# Editing a minibinder against a YbjN domain-containing protein

The target, a YbjN domain-containing protein from Alphaproteobacteria: MLPRRAFFIGGNGMSTALDELETSLSNPIDMIESALDAQNWPVERLCEDELTITVTGDWCEHAMSVSWKDEMETLHLACAFRLTDEGQELETHKMADVHELLVRVNEQLLLGHFDLWREEQSVVFRHGLLLHAGGTSAEQWECLLQIAVETCERFYPAFHLLISGNMNPLDAMTASMFETHGEA

The 70-residue starting binder: MSFLLLLFLYLQFSGSDPESRERAREAAIERIDARFPGSSTDELIAEFDEALDAAPTKKAQLDYLIEKYR

Predicted structure:
């Protein structure tokens, strides 16, 4: 019996704090996988430390990954979409425009950021959460997945108009600004 | 602002409720007429609306727009 714990308001709070600390120091992928399954996300387990999810959006398919980096005590979310049709490479003369659009889109983001994975012909939304002593919850990760998909869906047309529509970066960015402001 | 961008903005707002669609239509006509005087904007919008009805996805609608107007 832990009588000292039971004698003050902090007694129950300390037991909860110890449980939360223990949870934050362990691999959280099992908990996240279970919660995503319960919410009917199409999650697949890639390995002990990684989940993959493929989501069909209104514009494109999004390849997602949730991974645990044990040495860093960090959960990492990636959500990618392709810039080109399969088998086509991103043209070299468009690279400066792609970089310009990335910078402008990233200026609008509160959570996460976009990177260009040129070898994959893809733009990737990334977000990392350091758990160190803090833990996380399945609800946070479901929200983060939704935000990632919504963000990718919001800006996909800008990248597509730039690449396939030959639109300059400023006009392409404008295509997403109305969506951003109009959907608050 | 390019012709393609104006039509894309119309595409985006035309999928909303009827009031939002009418506002988007009015805004598109105004902007296209101002930027491209002498165009048959009402006929353009009607042709575009037919193409939207024929396309199976939003991506297909966007690709039609790009192919025709880029």
């Amino acid at each position: 019996m832990l009588p000292r714990r039971a004698f003050f308001i902090g007694g129950n709070g300390m037991s909860t704090a110890l449980d939360e600390l223990e949870t934050s120091l362990s691999n959280p992928i099992d908990m996240i996988e279970s919660a995503l399954d319960a919410q009917n996300w199409p999650v697949e387990r890639l390995c002990e430390d990684e989940l993959t999810i493929t989501v069909t959006g209104d514009w494109c398919e999004h390849a997602m990954s949730v991974s645990w980096k044990d040495e860093m005590e960090t959960l990492h979310l990636a959500c990618a979409f392709r810039l080109t049709d399969e088998g086509q490479e991103l043209e070299t003369h468009k690279m400066a425009d792609v970089h310009e659009l990335l910078v402008r889109v990233n200026e609008q983001l509160l959570l996460g950021h976009f990177d260009l994975w040129r070898e994959e012909q893809s733009v990737v939304f990334r977000h990392g959460l350091l758990l160190h002593a803090g833990g996380t919850s399945a609800e946070q990760w479901e929200c983060l997945l939704q935000i990632a998909v919504e963000t990718c869906e919001r800006f996909y047309p800008a990248f597509h108009l730039l690449i396939s529509g030959n639109m300059n970066p400023l006009d392409a960015m404008t295509a997403s600004m109305f969506e951003t402001h109009g959907e608050a | 602002m390019s012709f393609l961008l104006l039509l894309f903005l119309y595409l985006q707002f035309s999928g909303s409720d009827p009031e939002s669609r009418e506002r988007a239509r009015e805004a598109a006509i105004e902007r296209i007429d101002a930027r491209f005087p002498g165009s048959s904007t009402d006929e353009l919008i009607a042709e575009f609306d037919e193409a939207l009805d024929a396309a199976p996805t939003k991506k297909a609608q966007l690709d039609y727009l790009i192919e025709k107007y880029r």

The target's site combines nonpolar side chains (Trp59, Pro157, Leu161, Met167, Ala175, Phe178) with polar neighbours such as Asp58, Tyr156, His160 and Ser164. The binder meets it with Leu4, Leu5, Phe8, Leu9, Gln12 and Phe13 in helix 1, Lys58, Lys59, Leu62, Asp63 and Ile66 in helix 4, and the terminal Arg70. Edits are always to the binder, and residue numbers above 70 always belong to the target.

All structures and binding changes here are computed, not measured. Each round is built on, and compared with, the incumbent, meaning the best design so far.

## Round 1: F3R, L6F, Q12F

This variant is inferior by the score. Binder Gln12 lies against the target's Trp59, but Phe12 finds no steady partner, and neither does Arg3. Phe6 picks up Thr174 while the pose shifts and two contacts with His160 disappear. Aromatic rings evidently don't guarantee better packing.

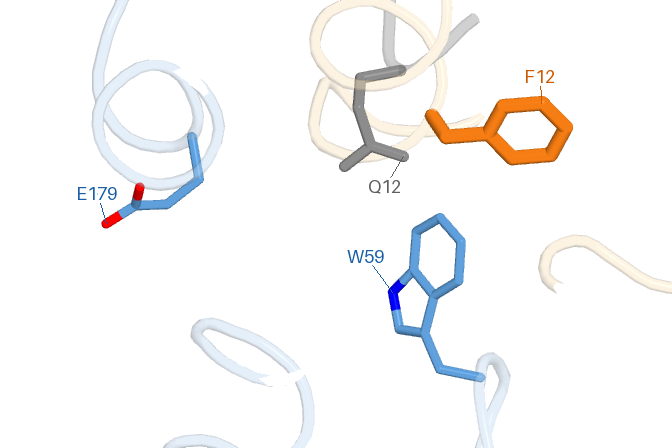
Q12F near target Trp59 and Glu179, with the old side chain gray, the new one orange and target residues blue. The close-ups each come from a single predicted structure, whose polar contacts are dashed; only those that persist from model to model count as bonds in the text.

## Round 2: L5A, K58H, I66G

Predicted affinity is much lower, and the model cannot place the binder reliably. In the incumbent, Leu5 covers Met167, Asp171, Thr174 and Ala175, Ile66 covers His160, Leu161, Ser164 and Gly165, and Lys58 rests on target Asp58 and Trp59. Alanine and glycine probably remove too much packing from both helices.

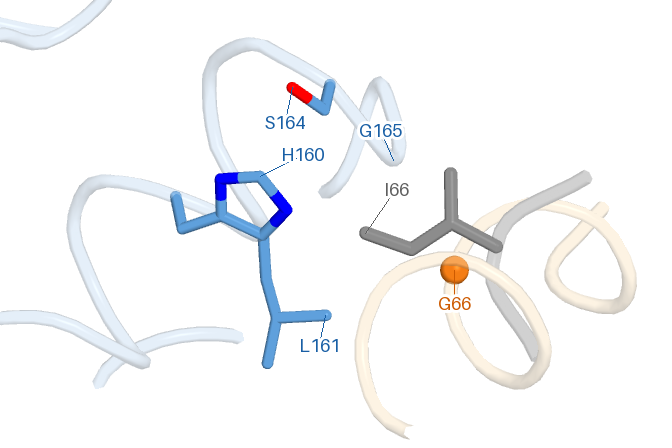
I66G with target His160, Leu161, Ser164 and Gly165.

## Round 3: M1I, L5F, F8L

These edits are predicted to impair binding. Binder Phe5 keeps the leucine's partners and adds Phe178, while Ile1 gives up only marginal contacts. Leu8, however, holds just Leu161 and Ala175, losing the target's Trp59 and Pro157. My suspicion is that leucine is too small to span this patch.

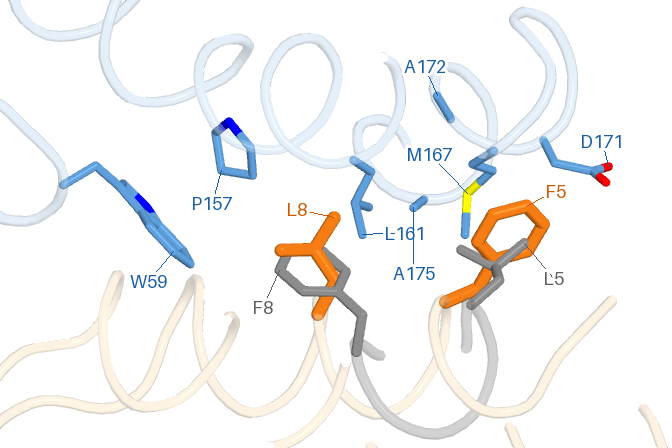
F8L and L5F with target Trp59, Pro157, Leu161, Met167 and Ala175.

## Round 4: L5F, F8Q, K59S

By the model, this design is less likely to bind. Binder Gln8 hydrogen-bonds to the Thr174 backbone but keeps only Ala175 of the ring's partners. Ser59 merely grazes Tyr156 and His160, where the lysine packed. The pose moves and Phe5 has no steady contact, so one new hydrogen bond seems poor compensation.

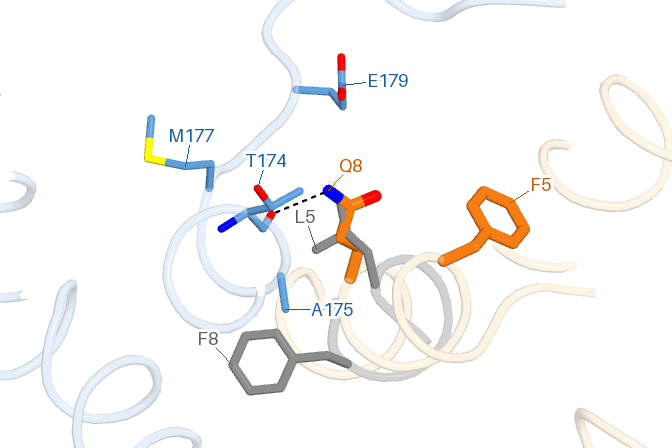
F8Q and L5F near target Thr174 and Ala175, with the old binder laid onto the new pose.

## Round 5: F13Q, S14A, K59R

Predicted affinity is higher, and all three edits carry forward. Where binder Lys59 simply leaned on Tyr156 and His160, Arg59 forms a salt bridge with Asp85, hydrogen-bonds to Tyr156, and both packs against target Trp59 and bonds to its backbone. Arginine's guanidinium group can serve several acceptors at once, which plausibly explains the gain. Gln13 mostly releases Phe178, and Ala14 makes no steady contact.

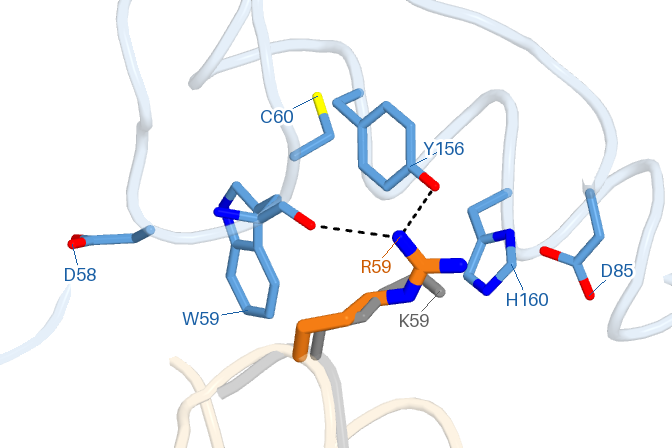
K59R with target Trp59, Asp85, Tyr156 and His160.

## Round 6: L4F, F8M, I66A

The variant is far inferior by the score, with no dependable pose. Binder Leu4 normally sits on Leu161, Gly165 and Met167, and both Phe8 and Ile66 also touch Leu161. All three replacements are nonpolar, which suggests that shape matters around this target leucine.

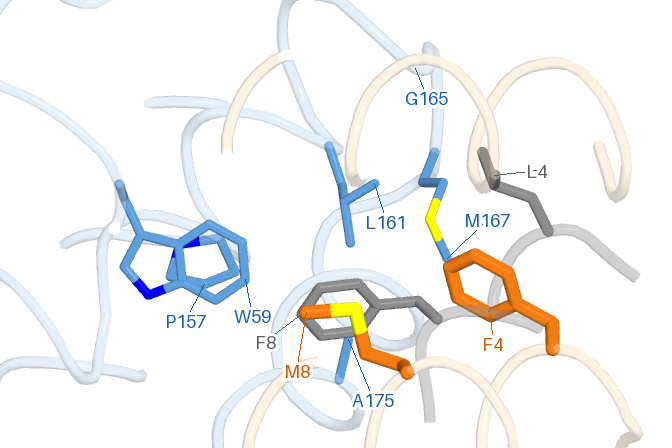
F8M and L4F with target Pro157, Leu161, Gly165, Met167 and Ala175.

## Round 7: F8Y, R31F

The model makes this pair much less likely to bind. Binder Tyr8 loses Pro157, Leu161 and Ala175 and only brushes target Trp59. Its hydroxyl may be hard to accommodate in so nonpolar a spot. In helix 2, Phe31 drops the arginine's faint contact with Phe178.

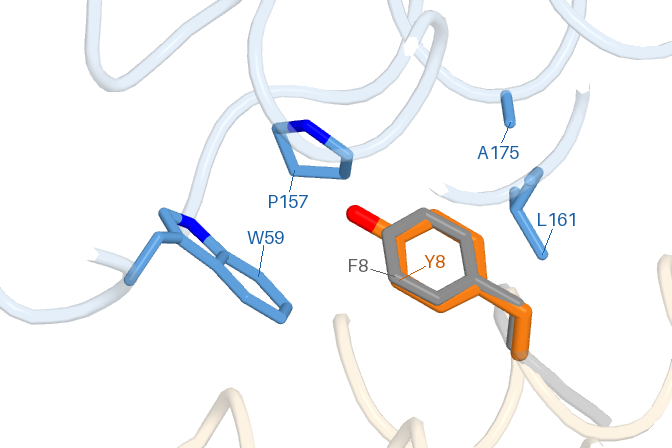
F8Y with target Trp59, Pro157, Leu161 and Ala175.

## Round 8: S2G, L5K, Q13E

Together these are predicted to impair binding severely. Binder Lys5 retains only a trace of contact with Thr174 and forms no salt bridge with Asp171, while Leu4 loses Leu161 and Gly165. A charge probably suits this packing position badly. Positions 2 and 13 are marginal before and after.

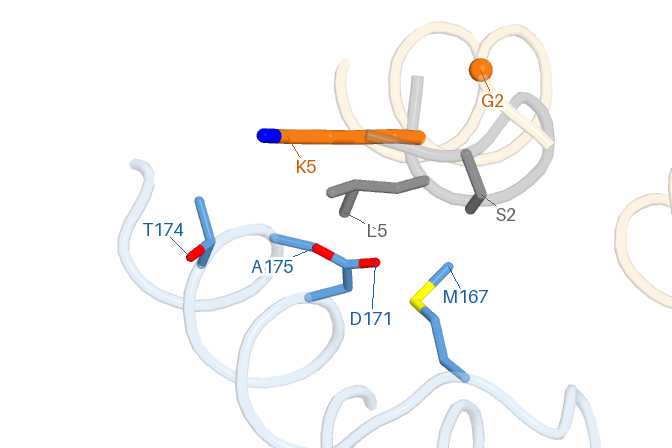
L5K and S2G with target Met167, Asp171, Thr174 and Ala175.

## Round 9: L9A, R31W, R59Q

Predicted affinity falls sharply. Binder Gln59 keeps the hydrogen bond to Tyr156 but, being neutral, cannot keep the Asp85 salt bridge. Ala9 leaves Phe178, which Trp31 now contacts. The pose shifts and Leu4 loses all three partners, so the damage extends beyond the edited positions.

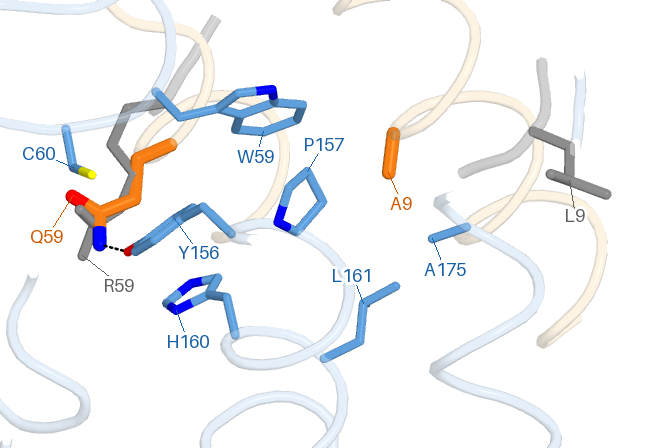
R59Q and L9A with target Trp59, Tyr156, His160, Leu161 and Ala175.

## Round 10: L9F, Q12F, R59K

By the score, this one is greatly inferior. Binder Lys59 preserves the Asp85 salt bridge but lacks the arginine's hydrogen bonds, hinting that charge alone is insufficient. Phe12 again misses target Trp59, and Phe9 adds no partner beyond Phe178. Binder Arg70 also loses its bond to the Ser164 backbone.

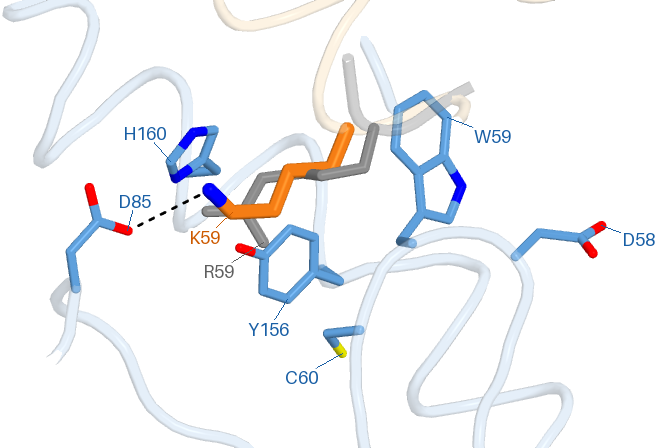
R59K with target Trp59, Asp85, Tyr156 and His160.

## Round 11: Q12S, I66P, R70Y

This design is far less likely to bind, by the model, which settles on no clear pose. Proline at binder position 66 probably distorts helix 4. Tyr70 replaces the arginine that bonds to Ser164, and Ser12 shortens a side chain that reaches target Trp59.

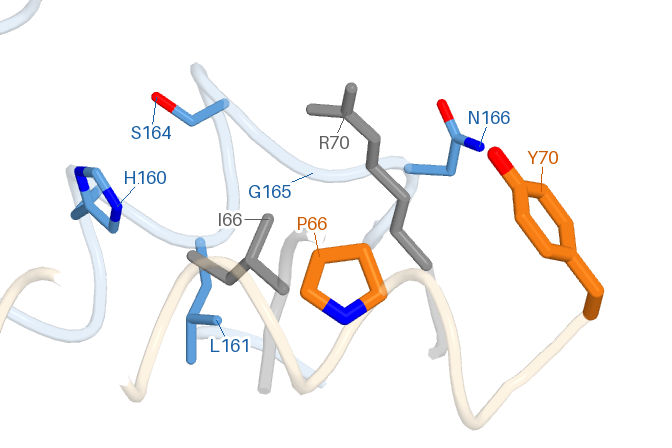
I66P and R70Y with target His160, Leu161, Ser164 and Gly165.

## Round 12: A14T, S20H, I66N

Predicted affinity is far lower. Binder positions 14 and 20 have no steady contacts either way, which points to Asn66. It keeps Leu161 and hydrogen-bonds to the Gly165 backbone, but loses His160 and Ser164, and Leu4 comes away as the pose shifts. As in round 4, a backbone bond doesn't appear to replace nonpolar packing.

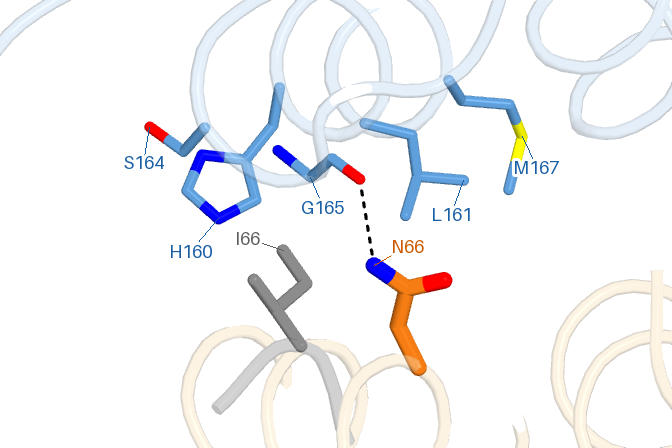
I66N with target His160, Leu161, Ser164 and Gly165.

## Round 13: S2T, L62R, I66V

These edits are predicted to impair binding heavily, and the pose becomes uncertain. Binder Leu62 lies on target Trp59, His160 and Leu161, where arginine would likely bury a charge. Val66 also trims the neighbouring packing, while position 2 had only glancing contacts.

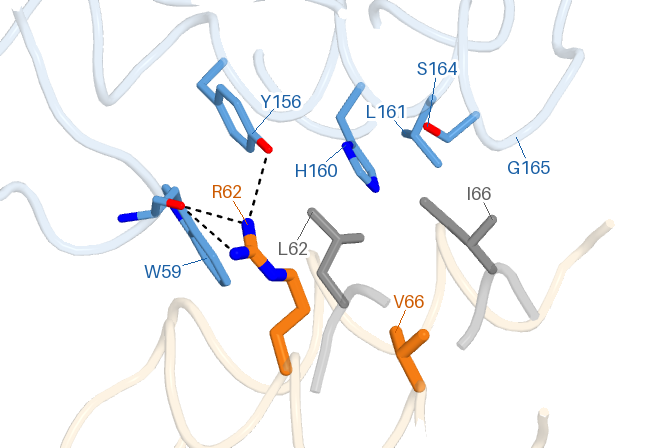
L62R and I66V with target Trp59, His160, Leu161, Ser164 and Gly165.

## Round 14: F8R, R59D

The pair is far inferior by the score and yields no trustworthy complex. Binder Arg8 would bring a charge to Pro157, Leu161 and Ala175, and Asp59 would face the like-charged Asp85. Either could account for the loss.

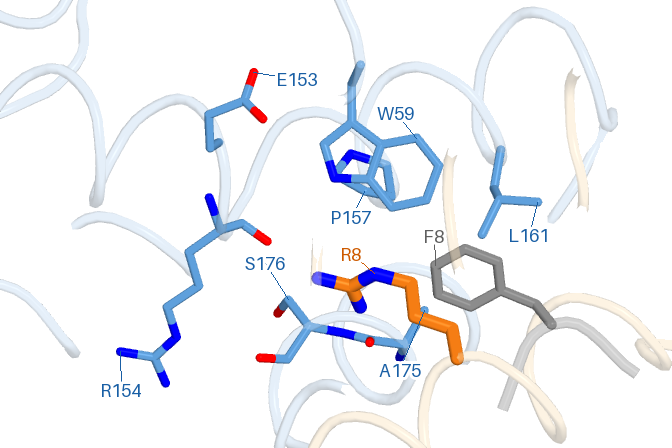
F8R near target Trp59, Pro157, Leu161 and Ala175, with the variant laid onto the earlier design's pose.

## Round 15: L5I, L62N, I66F

Binding becomes much less likely, by the model, with no convincing placement. Binder Asn62 puts an amide where leucine met target Trp59 and Leu161. Phe66 may crowd the backbone around Gly165, and Ile5 changes the branching next to Met167. Their effects can't be separated.

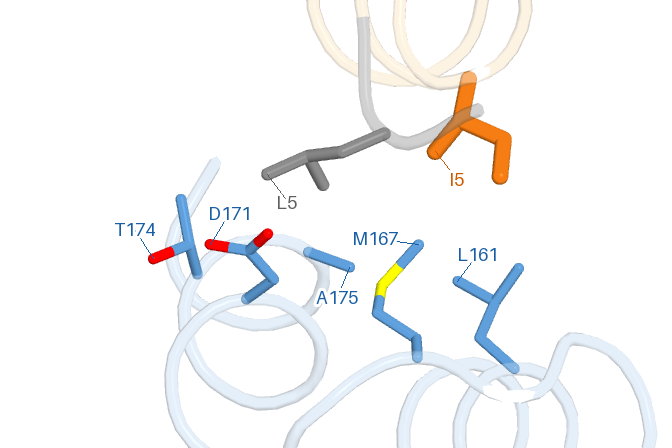
L5I near target Met167, Asp171, Thr174 and Ala175, with the variant laid onto the earlier design's pose.

## Round 16: L5F, L6I, L9V

This combination is predicted to improve binding and becomes the incumbent. Binder Phe5 adds Phe178 to the leucine's four partners, and Val9 touches Ala175 as well as Phe178. Ile6 has no steady contact, and Phe8 regains target Trp59, lost in round 5. The smaller valine may complement the larger ring. L5F also appeared in rounds 3 and 4, but there Phe8 was replaced, so context probably matters.

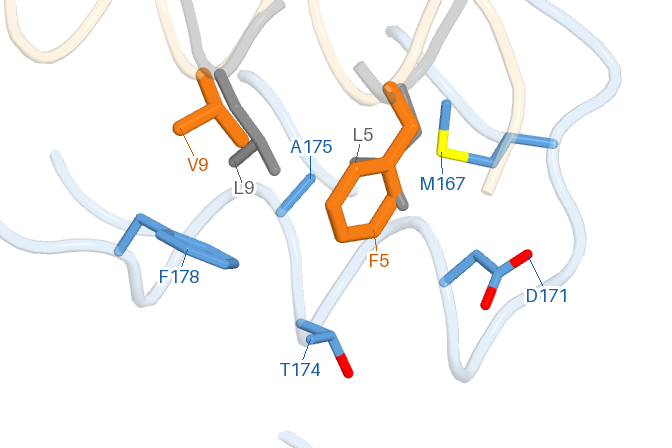
L5F and L9V with target Met167, Asp171, Thr174, Ala175 and Phe178.

## Round 17: Y10A, R31F

The variant is superior by the score, and both edits are kept. Neither Ala10 nor Phe31 steadily touches the target, and Tyr10 didn't either, so direct contacts don't explain the gain. Elsewhere, binder Gln12 gains a backbone-to-backbone hydrogen bond with His181, Leu62 recovers Leu161, and Arg59 trades its bond to the target's Trp59 backbone for one to His160. Since R31F is tolerated here, F8Y looks the likelier cause of round 7's loss.

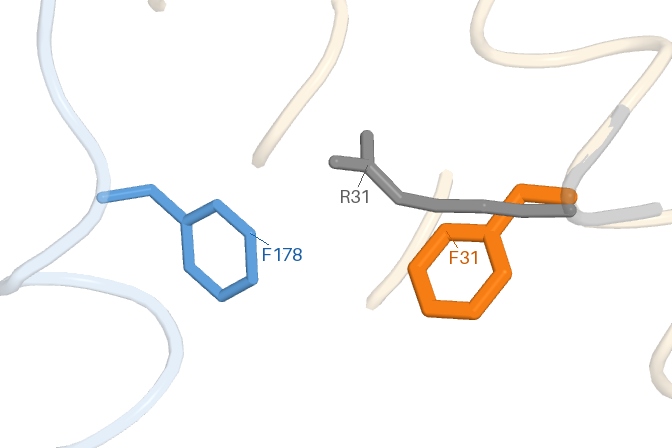
R31F with target Phe178.

## The resulting design

The overall best comes from round 17: MSFLFILFVALQQAGSDPESRERAREAAIEFIDARFPGSSTDELIAEFDEALDAAPTKRAQLDYLIEKYR

It carries L5F, L6I, L9V, Y10A, F13Q, S14A, R31F and K59R. It is far superior to the start by the score, and its interface is predicted with confidence.

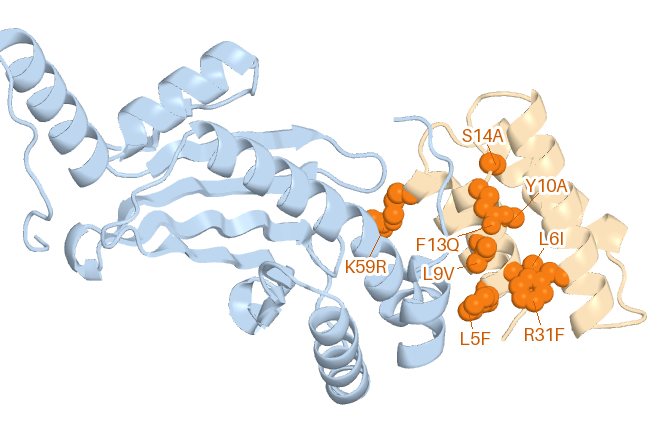
The whole final complex, with the target pale blue, the binder pale orange and side chains that differ from the start as orange spheres.

## What this target wants

No edit was tested alone, so these preferences are inferred from combinations.

In binder helix 1, the predictions favor a continuous nonpolar face: Leu4 on Leu161 and Met167, Phe5 reaching from Met167 to Phe178, Phe8 among target Trp59, Pro157, Leu161 and Ala175, and a compact Val9. Position 12 does better in designs with glutamine than with phenylalanine or serine.

In helix 4, they favor aliphatic Leu62 and Ile66, plus Arg59 to pair with Asp85 and hydrogen-bond to Tyr156 and His160. The best design also retains Lys58 against target Asp58 and Trp59, and the hydrogen bonds from Asp63 to His160 and from Arg70 to the Ser164 backbone.

The predictions argue against charged or polar side chains at binder positions 5, 8, 62 and 66, and against losing the arginine at 59. Even conservative swaps look risky at Phe8 and Ile66, where every variant that replaced either one had lower predicted affinity.